# Mutating a minibinder against the gamma subunit of dissimilatory sulfite reductase

The target was the gamma subunit of dissimilatory sulfite reductase from Thermodesulfobacteriota. Its binding site combined helices, their connecting loops and the C-terminal tail.

Target sequence: MEAFTIGNEVAEFSGDGYLLKPELWTEEMAQQIASHVGIANLSENHWVVIHYVRGYWDKNRTSPLISQVSRSTRFRLDQLQALFPMGLARGACRIAGLPKPDGCV

The starting binder, 93 residues long, met this site mainly with its first and fourth helices: SVLSRMRKEFIEFLDENGDYLFRELVELYGNEDAARRILKYQKEFAKRLKNPETGLEELERLMKEYGDEDDEEVVRIMKQIAKNFIRELEEEQ

Predicted complex (target, then binder):
Amino acid sequence: MEAFTIGNEVAEFSGDGYLLKPELWTEEMAQQIASHVGIANLSENHWVVIHYVRGYWDKNRTSPLISQVSRSTRFRLDQLQALFPMGLARGACRIAGLPKPDGCV
Amino acid sequence: SVLSRMRKEFIEFLDENGDYLFRELVELYGNEDAARRILKYQKEFAKRLKNPETGLEELERLMKEYGDEDDEEVVRIMKQIAKNFIRELEEEQ
């Protein structure tokens, strides 16, 4: 995964595509990551999921279970699949600037 | 009880979405055998959990029964899943 330059900062990503310094994340960066993984425009429904997983991580320093995402956002799993065809870990969590999920299922 | 409801909801989610969850795990960890075992352990852990205070000890016993106590990746992932479930249970009470 390549690096992005945001202002004077260079945002670095792991080989798997996860932001190495989550504190550098911005919503502008999220749009760039989303484009890279195949989501041209983040809709309001995308943002609901992104904000949920990021808020959960901010509180707990881990990613939520997929069942928790579904229950808390009120999206069924098929709706989550439509929003993030590449999966929640490789989609929502990467776009949200989080470390690689460790138990997100 | 809260535990009974959360156990039922979690098991139903795993049963209804097993194929998706398996694919998610394989994509995330690159190991079909590990993915299969993690799905099995999630369901077995939820079925056996009686007391959140001893939940991680019960998970360790469960994995030892199946001979997987030395699989560091599977153990690490399952411990995190169990911690997340137990945390949610405690916050619901």

All structures and outcomes here were computed rather than measured, so read every effect on binding as a prediction. Each step mutated the running best, initially the starting binder, and was compared with it.

Step 1. With Phe10Glu/Glu91Asp, predicted affinity held about steady. Binder position 10 traded packing on target Leu65 for a hydrogen bond to target Ser67, and the shorter Asp91 kept the salt bridge to target Lys59. The exchange appeared roughly even, and the starting binder remained the running best.

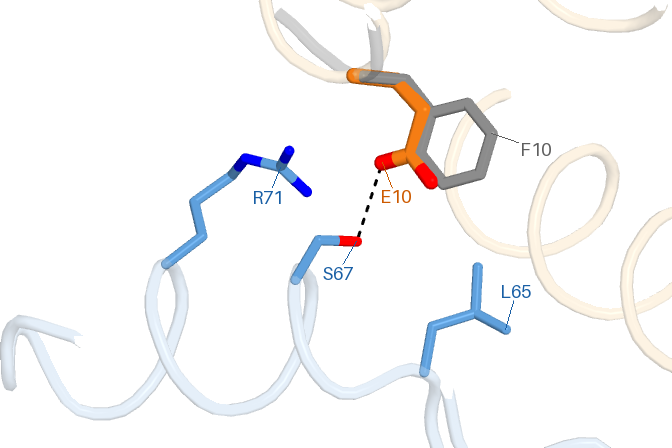
Phe10Glu near target Leu65, Ser67 and Arg71, with the old side chain gray, the new one orange and target residues blue. Each close-up shows one of several predicted models, with close polar atoms joined by dashes; some don't hold up in repeat predictions, and the text doesn't count them.

Step 2. For Phe13Leu/Arg23Pro/Tyr29Phe/Asn84Phe, the predicted call was much weaker binding. The variant could not be placed reliably on the target. Binder Phe13 had covered target Ile66 and Ser67, and binder Asn84 had hydrogen-bonded to the target's Ser63 backbone. Losing these may have mattered, as may putting proline in a helix.

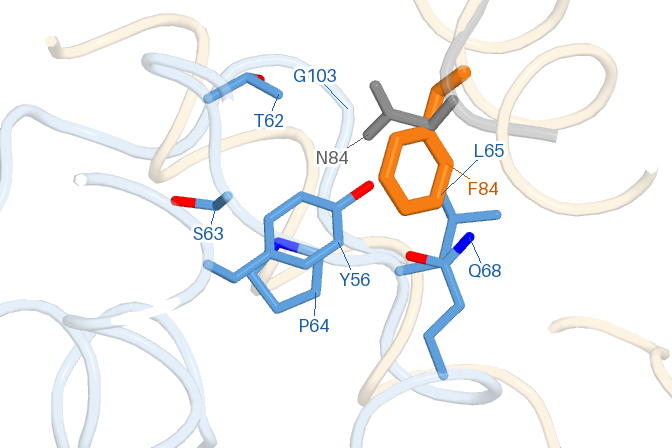
Asn84Phe laid onto the earlier design's pose, near target Tyr56, Ser63 and Leu65.

Step 3. The binder was modified through Phe10Lys/Tyr20Leu/Glu24Val/Gln80Ser, and its modeled affinity fell sharply. Binder Glu24 had lain against target Ile66, Gly87 and Val105 while hydrogen-bonding to the target's Leu88 backbone. Valine, short and nonpolar, only grazed the surface. Since binder Leu20 kept its predecessor's partners, position 24 was the leading suspect, though unproven.

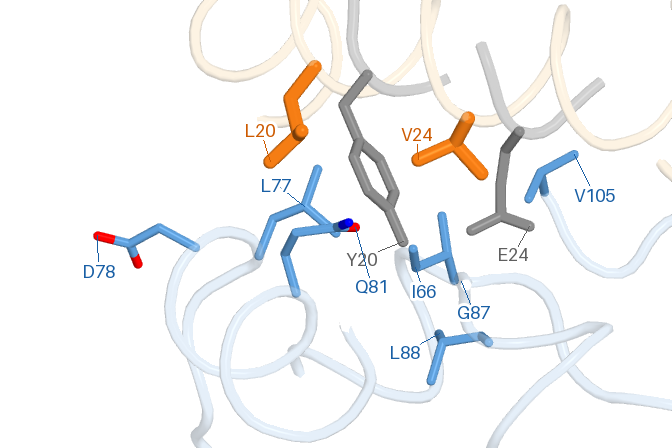
Glu24Val and Tyr20Leu near target Ile66, Leu77, Gln81 and Leu88.

Step 4. The Leu28Tyr/Asn84Leu change was predicted to hurt binding. Binder Tyr28 kept leucine's packing, but its hydrogen bond went to the target's Pro101 backbone, and the one to target Lys100 disappeared. Binder Leu84 gained contacts with target Tyr56 and Gln68 but could not bond to Ser63. Binder Glu24 also lost its backbone bond, suggesting a wider disturbance.

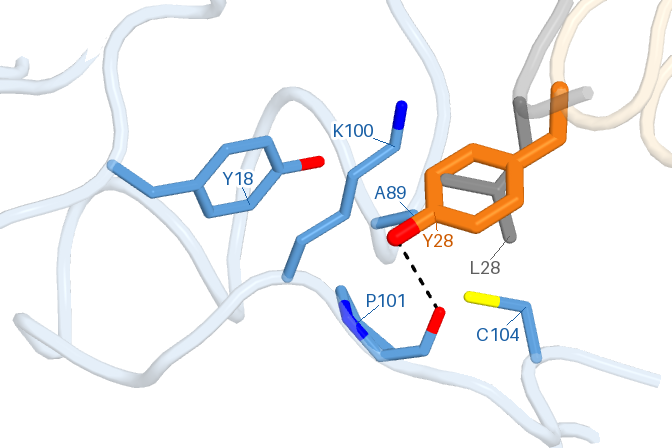
Leu28Tyr near target Ala89, Lys100 and Pro101.

Step 5. The Leu14Ile/Glu27Gly/Gln80Gly/Arg87Ile mutant was classed as affinity-enhancing in the model. Binder Ile87 packed on target Asn60, as arginine had, without placing a positive charge near target Lys59. The glycines gave up a salt bridge to target Arg90 and packing on the tail, while binder Ile14 made no consistent contact. Binder Tyr29, Arg76 and Ile81 gained tail contacts, perhaps because trimming allowed a closer fit. All four mutations entered the running best.

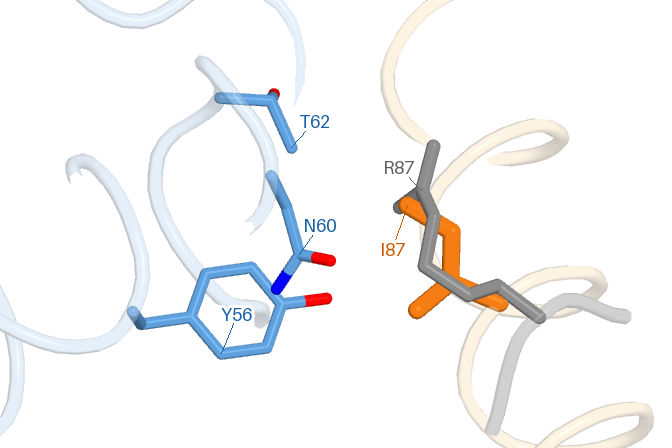
Arg87Ile near target Tyr56, Asn60 and Thr62.

Step 6. As a result of Leu28Trp/Glu91Trp, predicted affinity dropped steeply. Binder Trp28 touched more of the target's tail, but the backbone bond to target Lys100 vanished, as did binder Tyr29's contacts there. Binder Trp91 replaced the salt bridge to target Lys59 with packing alone. Added bulk apparently did not make up for the lost polar contacts.

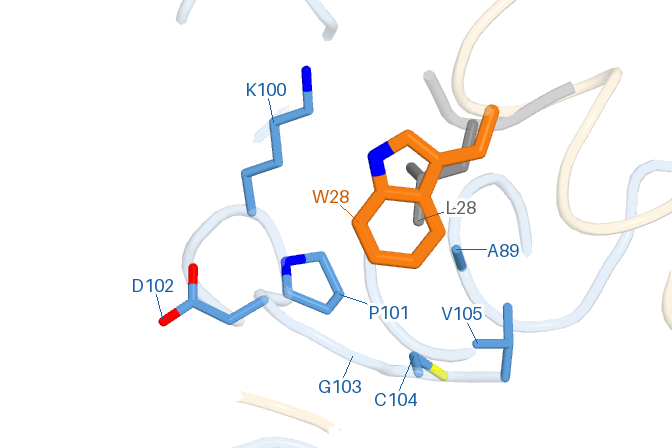
Leu28Trp near target Ala89, Lys100, Pro101 and Cys104.

Step 7. Tyr29Leu/Ile77Leu came next, with little predicted effect on binding. Binder position 29 let go of target Lys100 and Pro101, while binder Leu77 settled against target Asp102 and binder Glu73 paired with Lys100. The tail seemed able to accept alternative partners. The running best was unchanged.

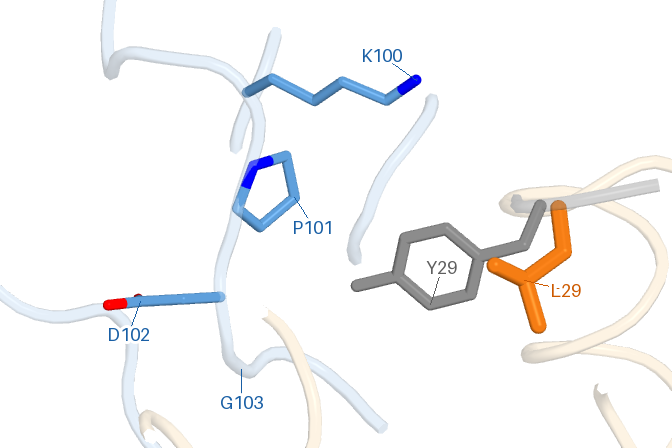
Tyr29Leu near target Lys100, Pro101, Asp102 and Gly103.

Step 8. When the binder took on Asn17Ile/Glu24His/Arg76His/Ile77Lys, its expected affinity plunged. No trustworthy complex emerged, so the cause was uncertain. The mutations removed both the Glu24 carboxylate, which had bonded to the target backbone at Leu88 and Ala89, and the arginine that had paired with target Asp102.

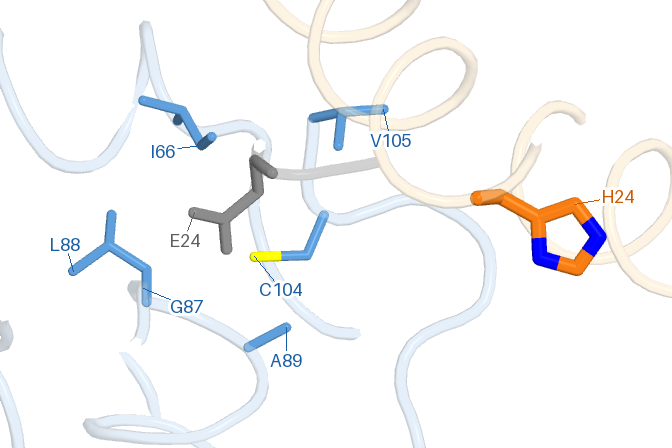
Glu24His laid onto the earlier design's pose, near target Ile66, Gly87, Leu88 and Ala89.

Step 9. The Phe10Asp/Tyr20His/Glu24Gln/Leu25Val change badly hurt predicted binding. Binder Gln24, although close to glutamate in size, lost both backbone hydrogen bonds, hinting that the charged carboxylate mattered. Binder His20 bonded to target Gln81 but no longer reached Ile66. A new salt bridge from binder Asp10 to target Arg71 did not rescue the design.

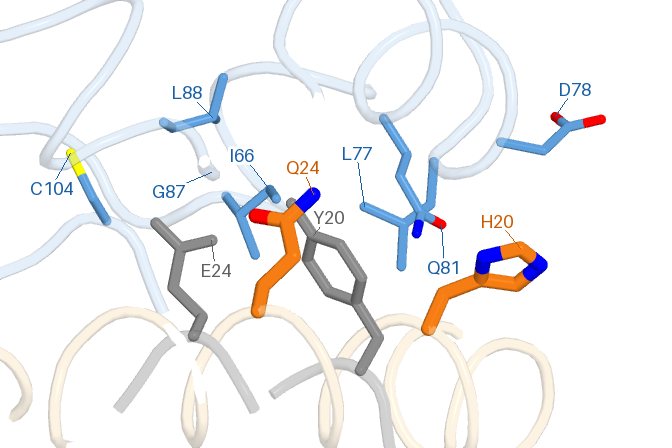
Glu24Gln and Tyr20His near target Ile66, Leu77, Gln81 and Leu88.

Step 10. The model classed Asn17Ser/Leu25Glu as affinity-reducing. The shorter binder Ser17 only brushed target Leu77. Binder position 25 moved from target Val105 to Cys104, and binder Ile81 lost Val105 too. A charged side chain was probably a poor cover for that terminal valine.

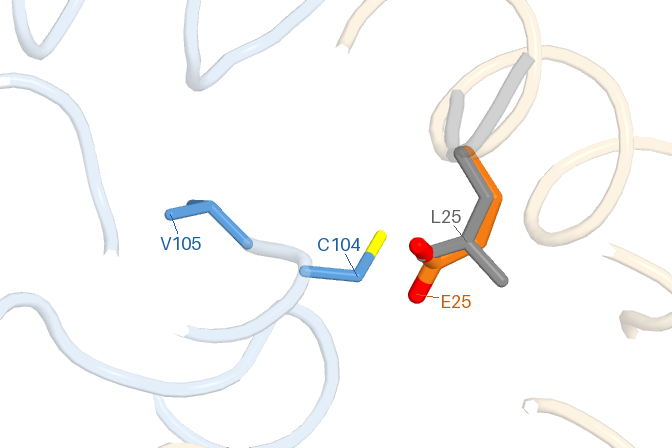
Leu25Glu near target Cys104 and Val105.

Step 11. With Phe10Tyr/Ile77Ala, predicted affinity increased. Binder Tyr10 kept the aromatic packing on target Leu65. Ala77 packed on target Gly103 and Cys104, whereas the larger isoleucine had hardly touched the tail. Binder Gln42 now engaged target Cys104 and Val105, although Arg76 lost its salt bridge to target Asp102. Alanine may have made room for the tail, but the two effects were not separated. Both mutations joined the running best.

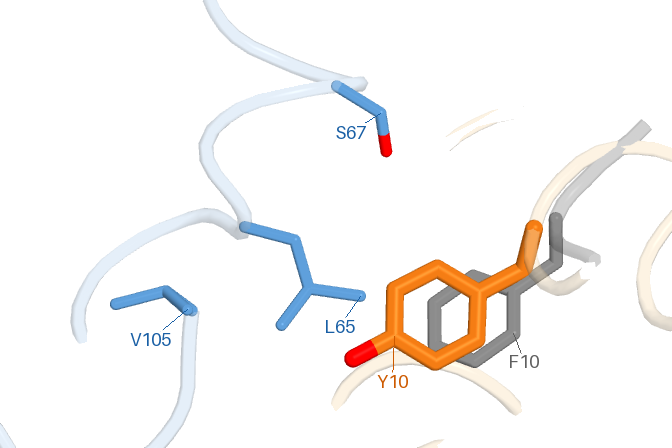
Phe10Tyr near target Leu65, Ser67 and Val105.

Step 12. For Phe13Val/Leu25Met, the prediction was a large loss of binding. Binder Phe13 had spanned target Ile66, Ser67 and Leu77, and valine no longer reached Ile66. Binder Glu24 lost that contact as well. Binder Met25 still packed on target Val105, making the missing ring the likelier cause.

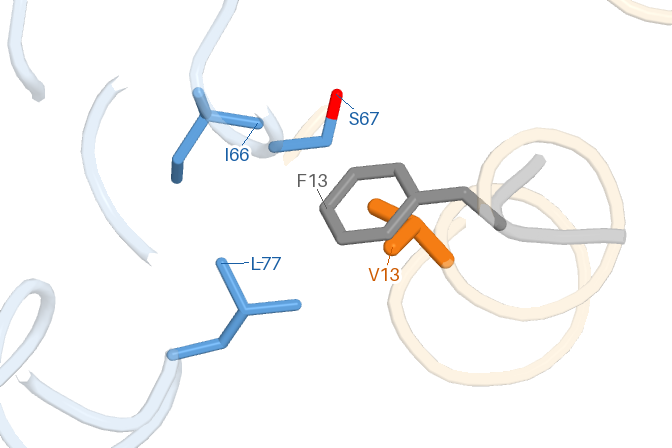
Phe13Val near target Ile66, Ser67 and Leu77.

Step 13. Through Glu24Lys/Ile87Val, the binder's modeled affinity fell a long way. Lysine, a hydrogen-bond donor, could not replace glutamate as an acceptor for the target backbone at Leu88 and Ala89, and bonded to target Gln81 and Pro85 instead. Binder Val87, one carbon shorter than isoleucine, largely lost target Tyr56 and Asn60.

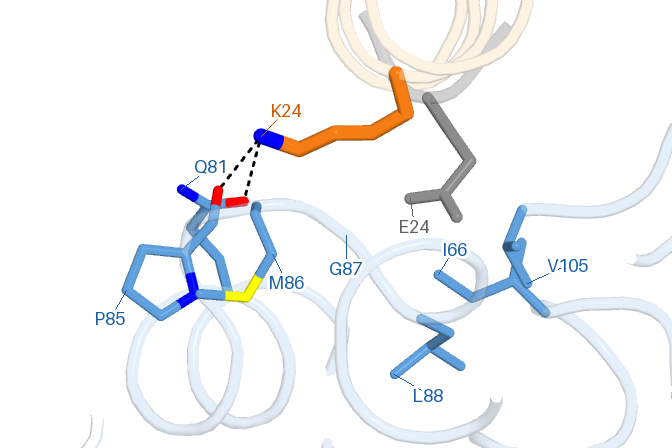
Glu24Lys near target Gln81, Pro85, Gly87 and Leu88.

Step 14. The Arg76Lys/Ile87Lys change was predicted to weaken binding greatly. Binder Lys76 formed a salt bridge with target Asp102. Binder Lys87 hydrogen-bonded to target Asn60 but gave up Tyr56, and binder Lys83 came off target Thr62. Nonpolar packing at position 87 may have been worth more than the new polar bonds.

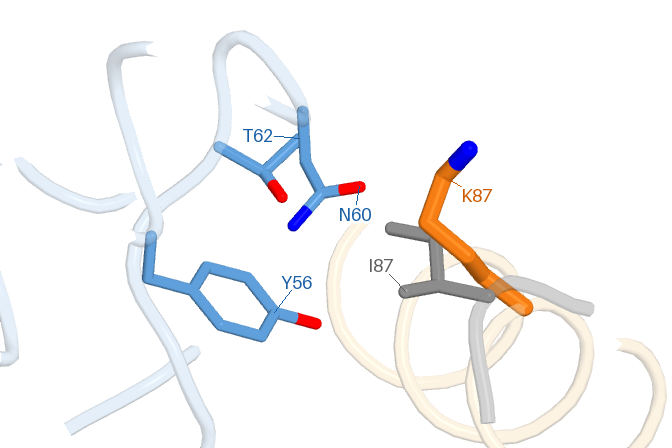
Ile87Lys near target Tyr56, Asn60 and Thr62.

Step 15. Tyr20Leu/Leu28Arg/Ala77Met/Asn84Leu was classed as strongly affinity-reducing in the model. Binder Leu84 could not make asparagine's hydrogen bonds to target Tyr56 and Ser63, and binder Leu20 lost target Ile66. The longer Arg28 and Met77 found new tail contacts while binder Gln42 lost its own, possibly through crowding.

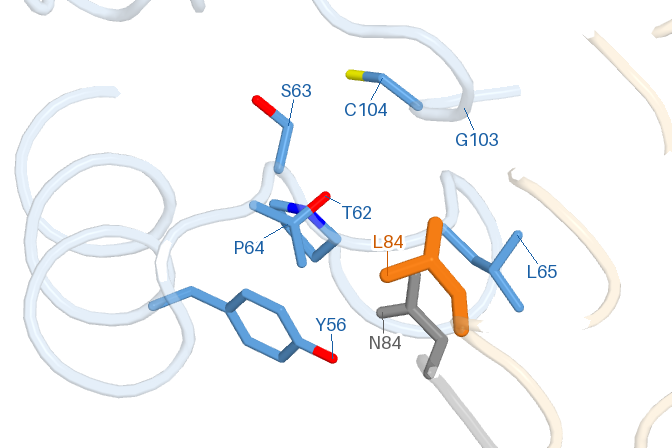
Asn84Leu near target Tyr56, Thr62, Ser63 and Leu65.

Step 16. As a result of Tyr10Lys/Leu25Val, expected affinity decreased. Binder Lys10 exchanged packing on target Leu65 for hydrogen bonds to target Ser67 and Val105, while binder Val25 stayed on the tail. A similar trade at position 10 had been tolerated in step 1, so lost packing alone did not clearly explain the decline.

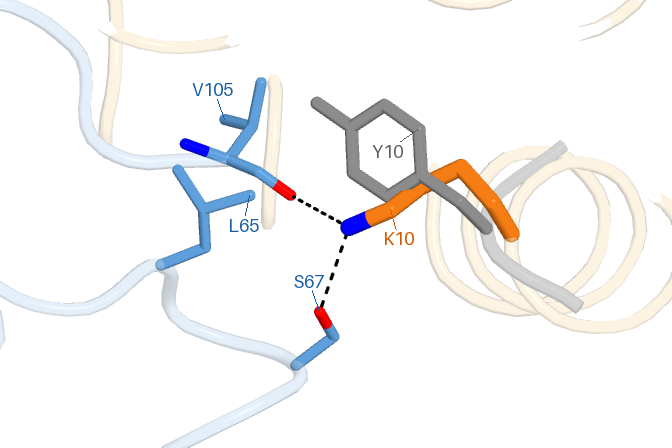
Tyr10Lys near target Leu65, Ser67 and Val105.

Step 17. Tyr29Asp/Gln42Ala/Lys83Arg/Glu88Gly left predicted binding about where it was. Binder Asp29 swapped contact with target Gly103 for a salt bridge to Lys100, and binder Arg83 kept lysine's contacts with target Asn60 and Thr62. Ala42 released the tail, and Gly88 gave up the salt bridge to target Arg71. Those contacts were apparently dispensable or compensated, and the running best stood.

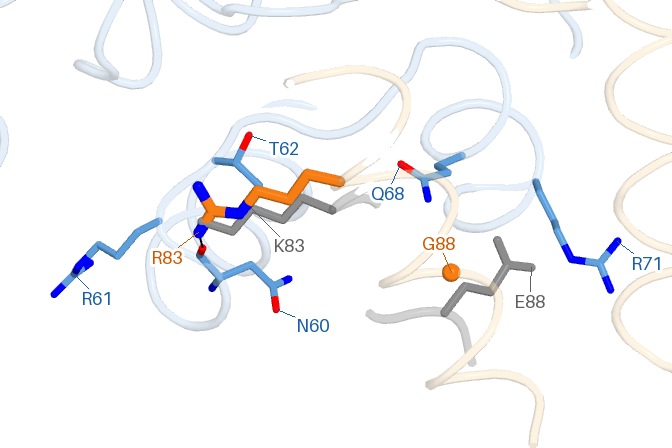
Lys83Arg and Glu88Gly near target Asn60, Thr62, Gln68 and Arg71.

Step 18. The binder was altered by Phe13Asn/Asn17Phe/Tyr20Arg/Leu25Ile, and its computed affinity sank heavily. Binder positions 13, 20, 21 and 24 all lost their packing on target Ile66, and Ile25 shifted from target Val105 to Cys104. The new ring at binder position 17 covered target Leu77 and Gln81 but apparently could not replace the two removed.

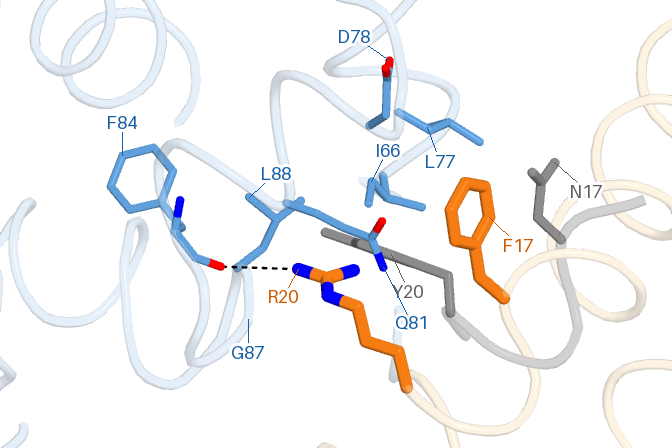
Tyr20Arg and Asn17Phe near target Ile66, Leu77, Gln81 and Phe84.

Step 19. The Tyr20Asp/Leu21Ile change was very damaging to predicted binding. Both binder positions lost target Ile66, though Asp20 still touched target Leu77 and Gln81, and Ile21 kept target Val105. A short, charged residue and a beta-branched one probably fitted this hydrophobic patch poorly.

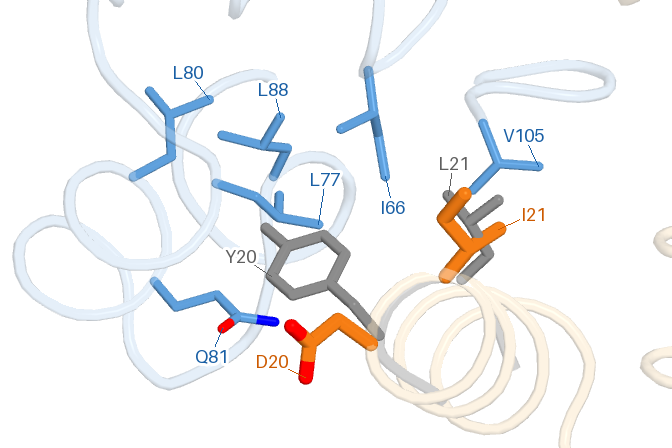
Tyr20Asp and Leu21Ile near target Ile66, Leu77, Gln81 and Val105.

The overall best was the design from step 11, carrying Phe10Tyr/Leu14Ile/Glu27Gly/Ile77Ala/Gln80Gly/Arg87Ile. Its predicted binding was far better than the starting binder's, and its interface was modeled with confidence.

Final sequence: SVLSRMRKEYIEFIDENGDYLFRELVGLYGNEDAARRILKYQKEFAKRLKNPETGLEELERLMKEYGDEDDEEVVRAMKGIAKNFIIELEEEQ

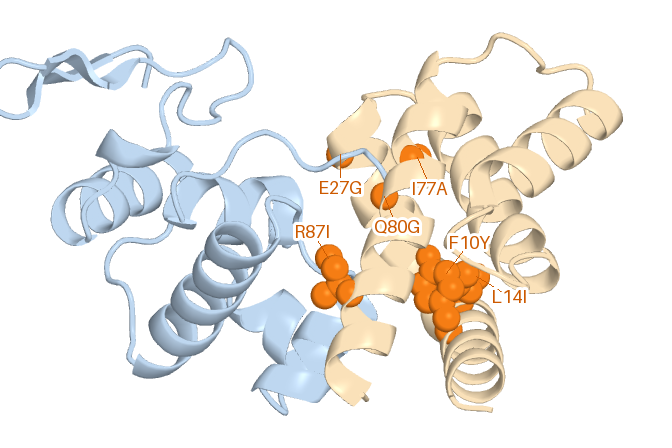
The final complex, with the target pale blue, the binder pale orange and side chains that differ from the start as orange spheres.

So what did this target want? Mutations always came in groups, so the lessons for single positions remained inferences. On the binder's first helix, the predictions favored aromatic Phe13 and Tyr20, together with Leu21, over the hydrophobic patch around target Ile66 and Leu77. They favored a carboxylate at binder position 24, facing the target backbone at Leu88 and Ala89. Every variant that replaced Phe13, Tyr20 or Glu24 fared far worse.

Along the target's tail, the predictions favored leucine at binder positions 25 and 28 and small residues at 77 and 80. On the other side of the site, they favored binder Tyr10 on target Leu65, Asn84 bonding to target Tyr56 and Ser63, Ile87 on target Tyr56 and Asn60, and an acid at 91 opposite target Lys59. Binder positions 29, 42 and 88 looked more forgiving.

The changes to avoid were uncovering target Ile66, adding bulk at binder position 28, making position 84 nonpolar, and giving up core packing for extra salt bridges at the rim.